Mutating a nanobody against a PPM-type phosphatase domain

The target was a PPM-type phosphatase domain-containing protein, and the binder was a 122-residue nanobody. All structures and outcomes described here were computed, and none was verified by measurement.

Target sequence: MGIQIDSFIGNRLSNEDYADVFINQQQQLMAVLCDGMGGHNGGEVASRQAVEQLGDLWKTTEITNQDELTSWITTSINRVNAAIYQAGLEQSDLAGMGTTLVAMFCLEKTIIIANVGDSRAYIVNRQHQVEQITEDHSYAHELFLRGEITKQEELNHQQRHMLTRSLGVGRTIEVDLFQKDLTDIRYVFLCSDGLSNNLSESEIVSILNQDTYSKAEKSQALIDQSYKNGSNDNISIVLMDMDQMQEGGS

Starting nanobody: QVQLVETGGGLVQPGGSLRLSCTASGFTFSSYNMYWVRQAPGKGLEWLSGIKASDGEKSYARSVKGRFTISRDNAKNTLYLQMNSLQPDDTAVYFCVKAGTYSEDKYYLDYWGQGTQVTVSS

Co-folded model of the target and the binder:
């Protein structure tokens, strides 16, 4: 299979990241990664619930066109959002729990990326160029987009951990959608900020270009390098090798 | 129902001081991080200060560090902001804000008070 999922607890007491891959009635792929937040076990509950509930909804679908898919994504993520929100109201130890969500949906010639929060999706093309597809929903990134701070100031901002969107915190949620043509794309990956905050573009390219590595070895090397670079967070990735999606992978 | 009511705003001369209070109800105050945020006329929101529920750790935006002091009294469900050495560019509506989650690595601003006006003018 052309997909690898790895998650490392790192220097934390619990792993509040959760990721999985699902196939629907037409053999169309959804990959999803969530980075949970909330006291006690709330973050772990929120991220697991988001992934599993969205997966259960995906498994029953038959998608015939892109407009149908974008409508389904918005409706389904809002359904999951409402369920997490309601669970937080009903159980005091889950109050205020929430999660990021980043998901990829494969169509024949395109992918759709859905995003809430500061987990990310990247593409790597065959010329070894790395592009972040998603825009972080954080206060610091909003300041950057408003022109109030530079990119360097965003990276070092005191409140870089303050999210402006999170799944499960309100009754409804606005989901960002991105479409990318699969032509010339070698890798797509989803990751939590434990990975992305601690890897350079050159490190990502160097690891992915090691032709003697399996995709499992590449995925683990990305996690290992993030940890060596000082990541203090859970570190998770879903790595998709677009050349191996048709071959059943290794 | 969550309620946050700010008081203590008003008109003050440059160099002066004010103390804002925020009385909270409808949630377990001592369990949540609390923040002060302001919005000056024609500007975006500016995070100013926070205080953690877990250990009382305080943090400040660079623009107010050394001049403003955040504190909380969990017995009275009250958040405070002591503002010293006020200048005209501190003129804004000041909001008391409850965090939606407690986490060292990520958080979300959940519920906001109505705000109190602070005007610094000679």
């Amino acid at each position: 299979m052309g997909i690898q999922i790895d998650s490392f607890i790192g220097n934390r007491l619990s792993n509040e990241d959760y990721a999985d891959v699902f196939i629907n009635q037409q053999q169309q792929l959804m990959a999803v990664l969530c980075d949970g937040m909330g006291g006690h076990n709330g973050g772990e509950v929120a991220s697991r619930q988001a992934v599993e509930q969205l997966g259960d909804l995906w498994k029953t679908t038959e998608i015939t066109n892109q407009d149908e898919l974008t409508s389904w994504i918005t409706t389904s993520i809002n359904r999951v959002n409402a369920a997490i929100y309601q669970a937080g109201l009903e159980q005091s130890d889950l109050a205020g729990m929430g999660t990021t969500l980043v998901a990829m949906f494969c169509l024949e010639k395109t992918i759709i990326i859905a995003n809430v929060g500061d987990s990310r999706a990247y593409i790597v093309n065959r010329q070894h160029q790395v592009e972040q597809i998603t825009e972080d929903h954080s206060y610091a990134h909003e300041l950057f987009l408003r022109g109030e701070i530079t990119k360097q100031e965003e990276l070092n901002h005191q409140q870089r951990h303050m999210l402006t969107r999170s799944l499960g915190v309100g009754r409804t949620i606005e989901v960002d959608l991105f479409q990318k043509d699969l032509t010339d794309i070698r890798y797509v990956f989803l990751c939590s900020d434990g990975l992305s905050n601690n890897l350079s573009e050159s490190e990502i390219v160097s690891i992915l270009n090691q032709d003697t590595y399996s995709k499992a070895e590449k995925s683990q090397a990305l996690i290992d390098q993030s940890y060596k670079n000082g990541s203090n967070d859970n570190i998770s990735i879903v790595l998709m090798d677009m050349d191996q999606m048709q071959e059943g992978g290794s | 129902q969550v309620q946050l009511v700010e008081t203590g705003g008003g008109l003050v001369q440059p160099g002066g001081s004010l103390r804002l209070s925020c009385t909270a109800s409808g949630f377990t105050f001592s369990s949540y991080n609390m923040y002060w945020v302001r919005q000056a006329p024609g500007k975006g929101l500016e995070w100013l200060s926070g205080i953690k529920a877990s250990d009382g750790e305080k943090s400040y935006a660079r623009s107010v560090k050394g001049r403003f002091t955040i504190s909380r009294d969990n017995a009275k469900n009250t958040l405070y902001l002591q503002m010293n050495s006020l200048q005209p560019d501190d003129t804004a509506v000041y909001f008391c804000v409850k965090a939606g989650t407690y986490s060292e690595d990520k958080y979300y601003l959940d519920y906001w008070g109505q705000g109190t006006q602070v005007t610094v003018s000679s």

Residues are numbered sequentially along each chain, without an antibody numbering scheme. The starting design sat on the target mainly through its CDR3 loop. Its K106 formed salt bridges with the target's D35, D118 and D193, and its D105 paired with target R12. Binder residues Y107, Y108 and L109 lay along the target's surface between Q159 and V169. From the framework, L45 and W47 made backbone hydrogen bonds to target R146 and Y139, respectively.

1. The first mutation, Y108N, replaced a CDR3 tyrosine that rested against target V169. It was predicted to impair binding severely and was dropped. The variant could not be placed reliably on the target, but a small polar amide was probably a poor partner for the valine.

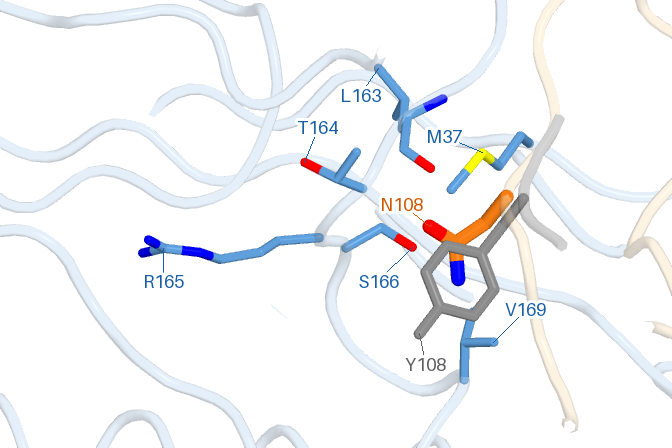
Y108N near target M37, L163 and V169, with the old side chain in gray, the new one in orange and the target's residues in blue. Each close-up shows one of several predicted models, with close polar atoms joined by dashes; some don't hold up in repeat predictions, and the text doesn't count them.

2. Y107W enlarged a CDR3 tyrosine that hydrogen-bonded to target Q159, lay against H161 and M162, and paired its backbone with those of H161 and L163. The variant scored far below the starting design. No dependable binding geometry emerged, so it is only an inference that the larger ring did not fit.

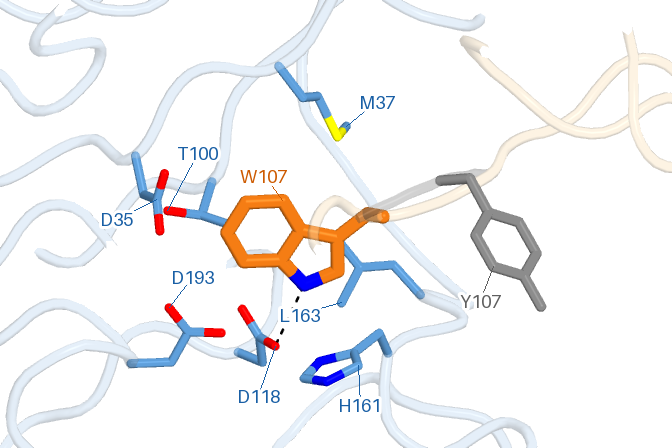
Y107W with target residues including M37, H161 and L163.

3. Y108I exchanged the tyrosine touching target V169 for a branched aliphatic residue. This came out ahead in the prediction and became the best design so far. The isoleucine kept the V169 contact and also reached target M37, L163, R165 and S166, suggesting that a compact hydrophobic group filled this patch better than either the tyrosine or the polar asparagine.

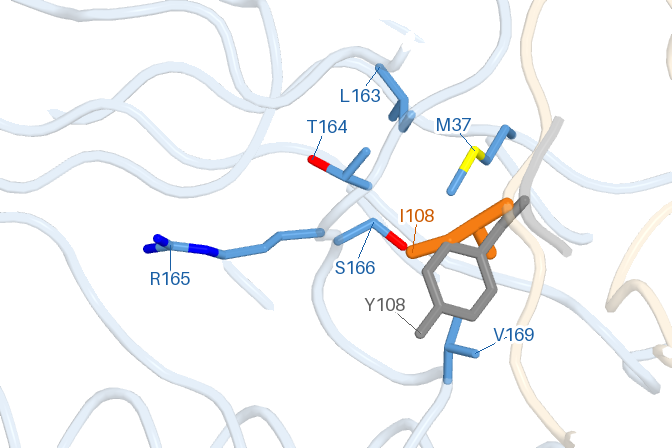
Y108I among target M37, L163, R165, S166 and V169.

4. E104N removed the charge from a CDR3 residue that only grazed target H161. The modelled interface improved, and the mutation was kept alongside Y108I. The asparagine made light contact with target R12 and D233, while its neighbours changed partners. Binder Y102 now met target M37, S103 hydrogen-bonded to target E16, D105 traded its salt bridge with target R12 for contact with H161, and K106 lost touch with target M37. The gain may have come from this resettling, or from having less negative charge near an acidic site.

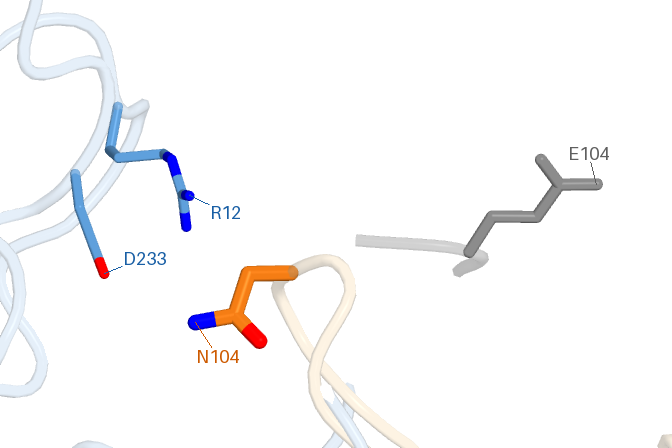
E104N near target R12 and D233, with the earlier binder superimposed on the new pose.

5. Y107E put an acidic side chain in place of the ring that contacted target Q159, H161 and M162. It fell far behind the best design so far in the prediction. The model gave no trustworthy arrangement of the complex, though a flexible, charged glutamate would plausibly fail to reproduce the ring's packing.

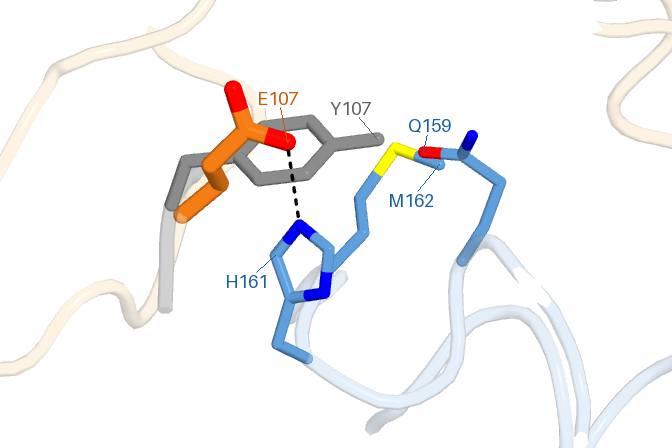
Y107E beside target Q159, H161 and M162.

6. G100I added a side chain at a CDR3 glycine that had no consistent contact with the target. It was predicted to improve binding greatly and joined Y108I and E104N in the best design so far. The isoleucine packed against target G96. Since glycine leaves its backbone exposed, a hydrophobic group could probably nestle close there, and the substitution may also have stiffened CDR3.

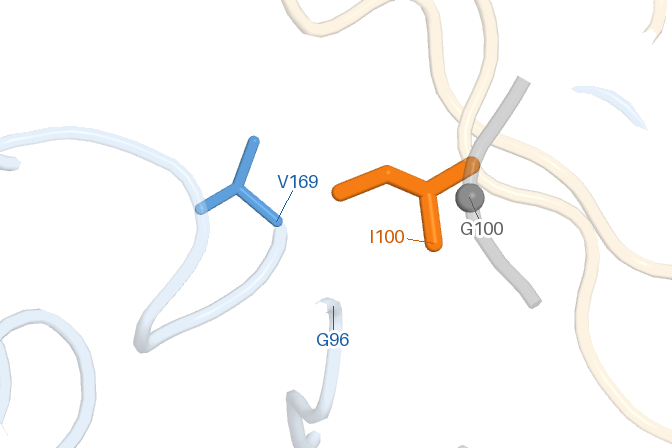
G100I with target G96 and V169.

7. Y102F took the hydroxyl off a CDR3 tyrosine that by now lay against target M37 and G38. The mutation was predicted to be neutral and was not kept. Phenylalanine retained only the M37 contact, and binder D105 no longer packed against target H161. Apparently neither these lost contacts nor the hydroxyl contributed much.

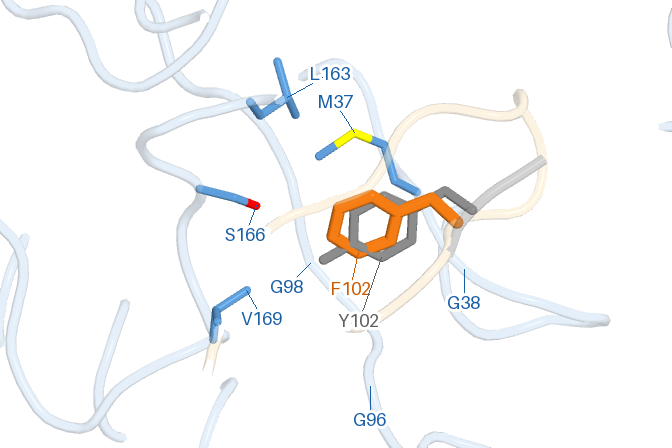
Y102F near target M37, G38 and L163.

8. L109I shifted the branch point of a CDR3 leucine that leaned on target M162. The variant scored level with the best design so far, so leucine stayed. Isoleucine touched the same methionine, whose flexible side chain could presumably accommodate either shape.

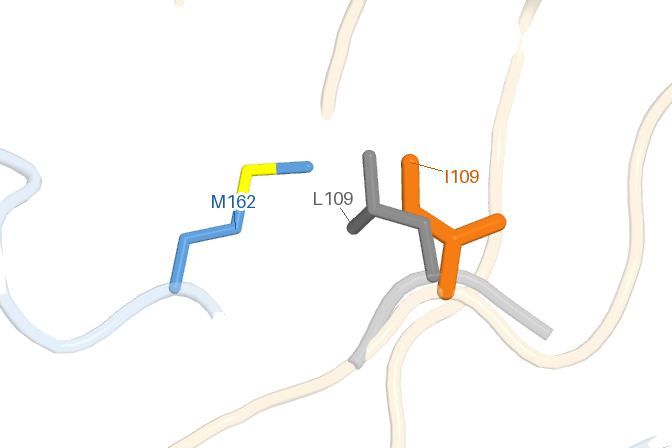
L109I next to target M162.

9. Y107D substituted a short acid for the tyrosine that engaged target Q159, H161, M162 and L163. The modelled interface deteriorated sharply. Aspartate preserved only the backbone hydrogen bond to L163, and binder D105 lost its packing against target H161. New contacts appeared between binder Y35 and target M162, and between binder R62 and target E153, but they seemingly could not compensate for the missing ring.

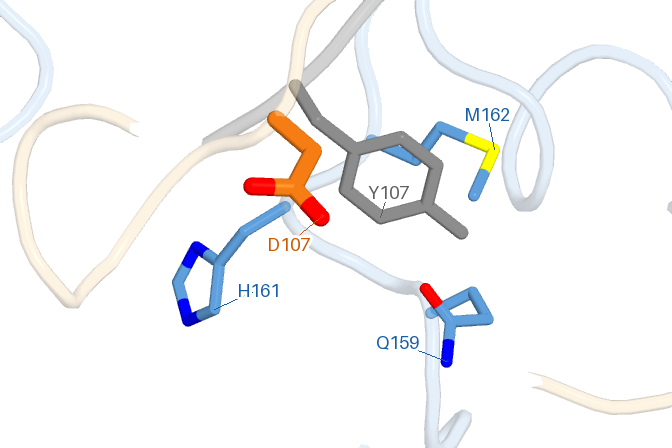
Y107D beside target Q159, H161 and M162.

10. Y102I swapped the ring resting on target M37 and G38 for a side chain branched close to the backbone. This was predicted to be strongly deleterious. Isoleucine kept M37 and lost G38, just as phenylalanine had, so the contacts alone did not explain the drop. A flat ring may have covered the methionine better or supported the loop's shape.

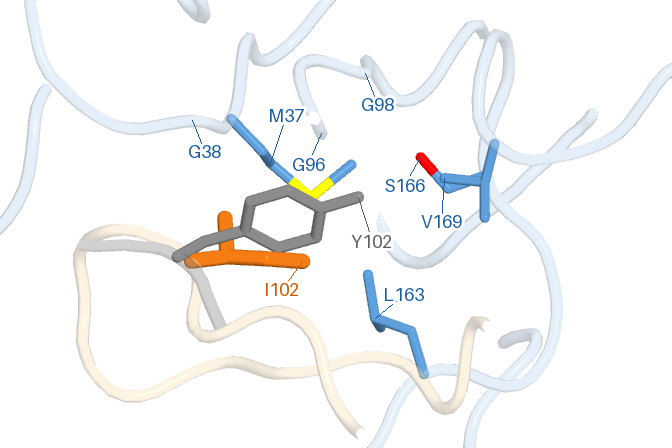
Y102I near target M37, G38 and L163.

11. S103D introduced a negative charge at a CDR3 serine that lightly brushed target R12 and E16. Predicted binding was essentially unchanged, and the serine was retained. The aspartate sat near the similarly charged E16, while binder Y111 gained a hydrogen bond to target Y85. Any repulsion was perhaps weak or offset by that bond.

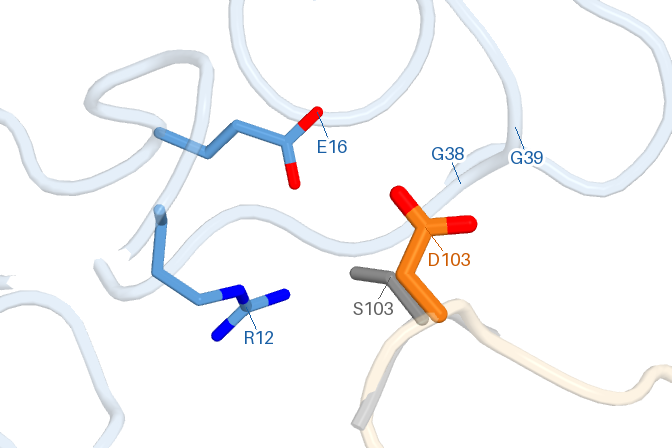
S103D with target R12, E16, G38 and G39.

12. Y102L placed leucine where the tyrosine contacted target M37 and G38. It scored below the best design so far, though by less than Y102I had. Again only the M37 contact remained. This fitted a preference for an aromatic ring, with leucine perhaps the closer mimic of the two aliphatic residues because it branches at the same carbon as tyrosine.

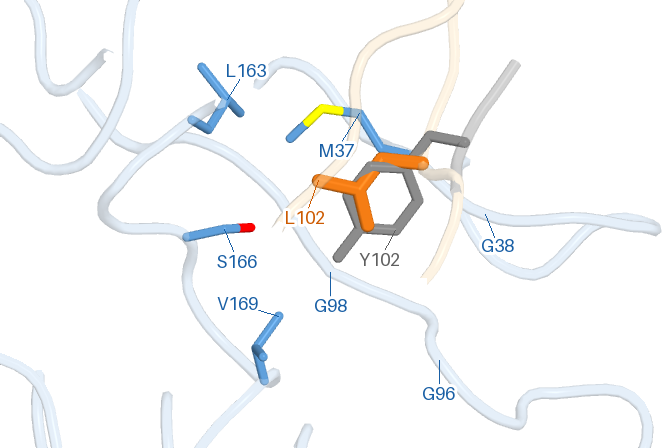
Y102L near target M37, G38 and L163.

13. S103Q replaced the serine at the fringe of target R12 and E16 with a longer, uncharged residue. The variant came out neither ahead nor behind in the prediction and was set aside. Glutamine merely skimmed target G38, G39 and H40, which, together with S103D, suggested that little depended on this side chain.

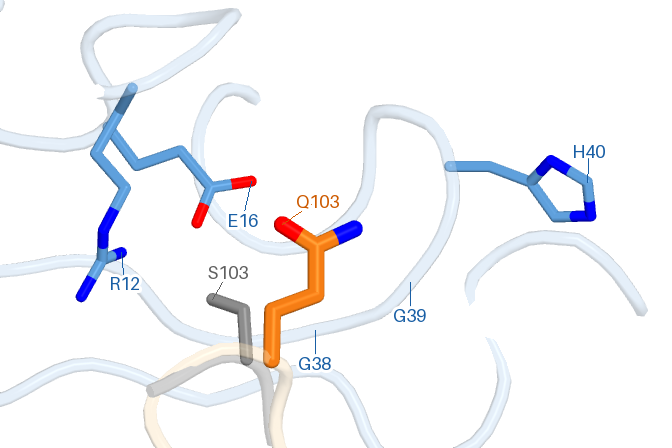
S103Q with target R12, E16, G38, G39 and H40.

14. Y107F removed the hydroxyl from the tyrosine that hydrogen-bonded to target Q159 and pressed against H161 and M162. The predicted effect was neutral, and tyrosine stayed. Phenylalanine lost the Q159 bond but kept the packing and backbone pairing, while binder W47 picked up contacts with target Q158 and M162. Set beside the tryptophan and acidic variants, this implied that a ring of this size mattered more than its hydroxyl.

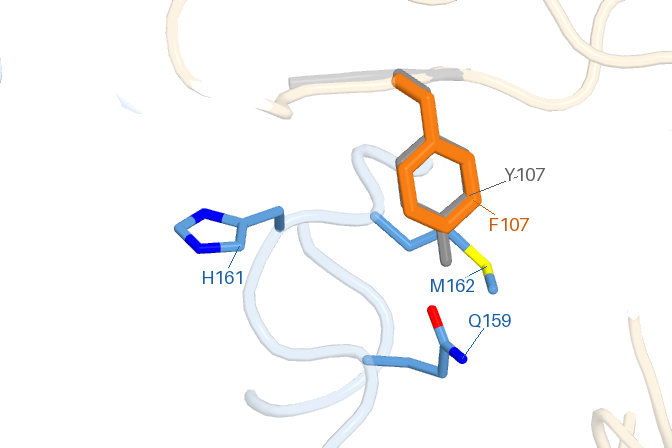
Y107F beside target Q159, H161 and M162.

15. K106S shortened and neutralised the CDR3 lysine that formed salt bridges with target D35, D118 and D193. The mutation was predicted to impair binding and was not kept. Serine made only glancing contact with target M37 and H161, and leaving the acidic cluster without its positive partner was the likely cost.

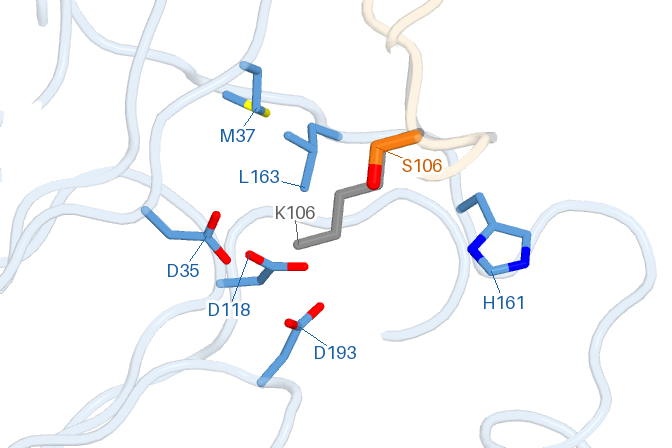
K106S with target D35, M37, D118, H161 and D193.

The best design overall combined G100I, E104N and Y108I. It scored far above the starting design, and its interface was predicted with confidence.

Final nanobody: QVQLVETGGGLVQPGGSLRLSCTASGFTFSSYNMYWVRQAPGKGLEWLSGIKASDGEKSYARSVKGRFTISRDNAKNTLYLQMNSLQPDDTAVYFCVKAITYSNDKYILDYWGQGTQVTVSS

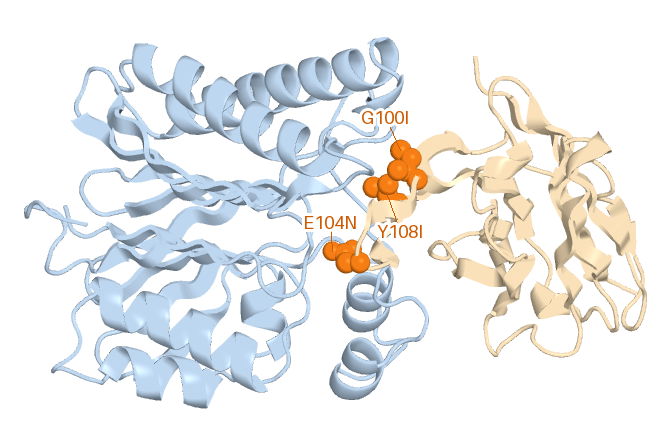
The whole final complex, with the target in pale blue, the nanobody in pale orange and the side chains from G100I, E104N and Y108I as orange spheres.

Against this target, the predictions favoured a CDR3 that offered a lysine at 106 to the target's D35, D118 and D193, and a tyrosine or phenylalanine at 107 to target H161 and M162. They also favoured either of those rings at 102, against target M37, and isoleucines at 100 and 108, against target G96 and the patch around L163 and V169. Asparagine was preferred to glutamate at 104, where in the final model it rested on target R12 and hydrogen-bonded to D233. Binder position 109 accepted leucine or isoleucine, and 103 tolerated each polar residue tried. The choices to avoid, according to the predictions, were tryptophan or an acid at 107, asparagine at 108, leucine or especially isoleucine at 102, and serine in place of the positive charge at 106.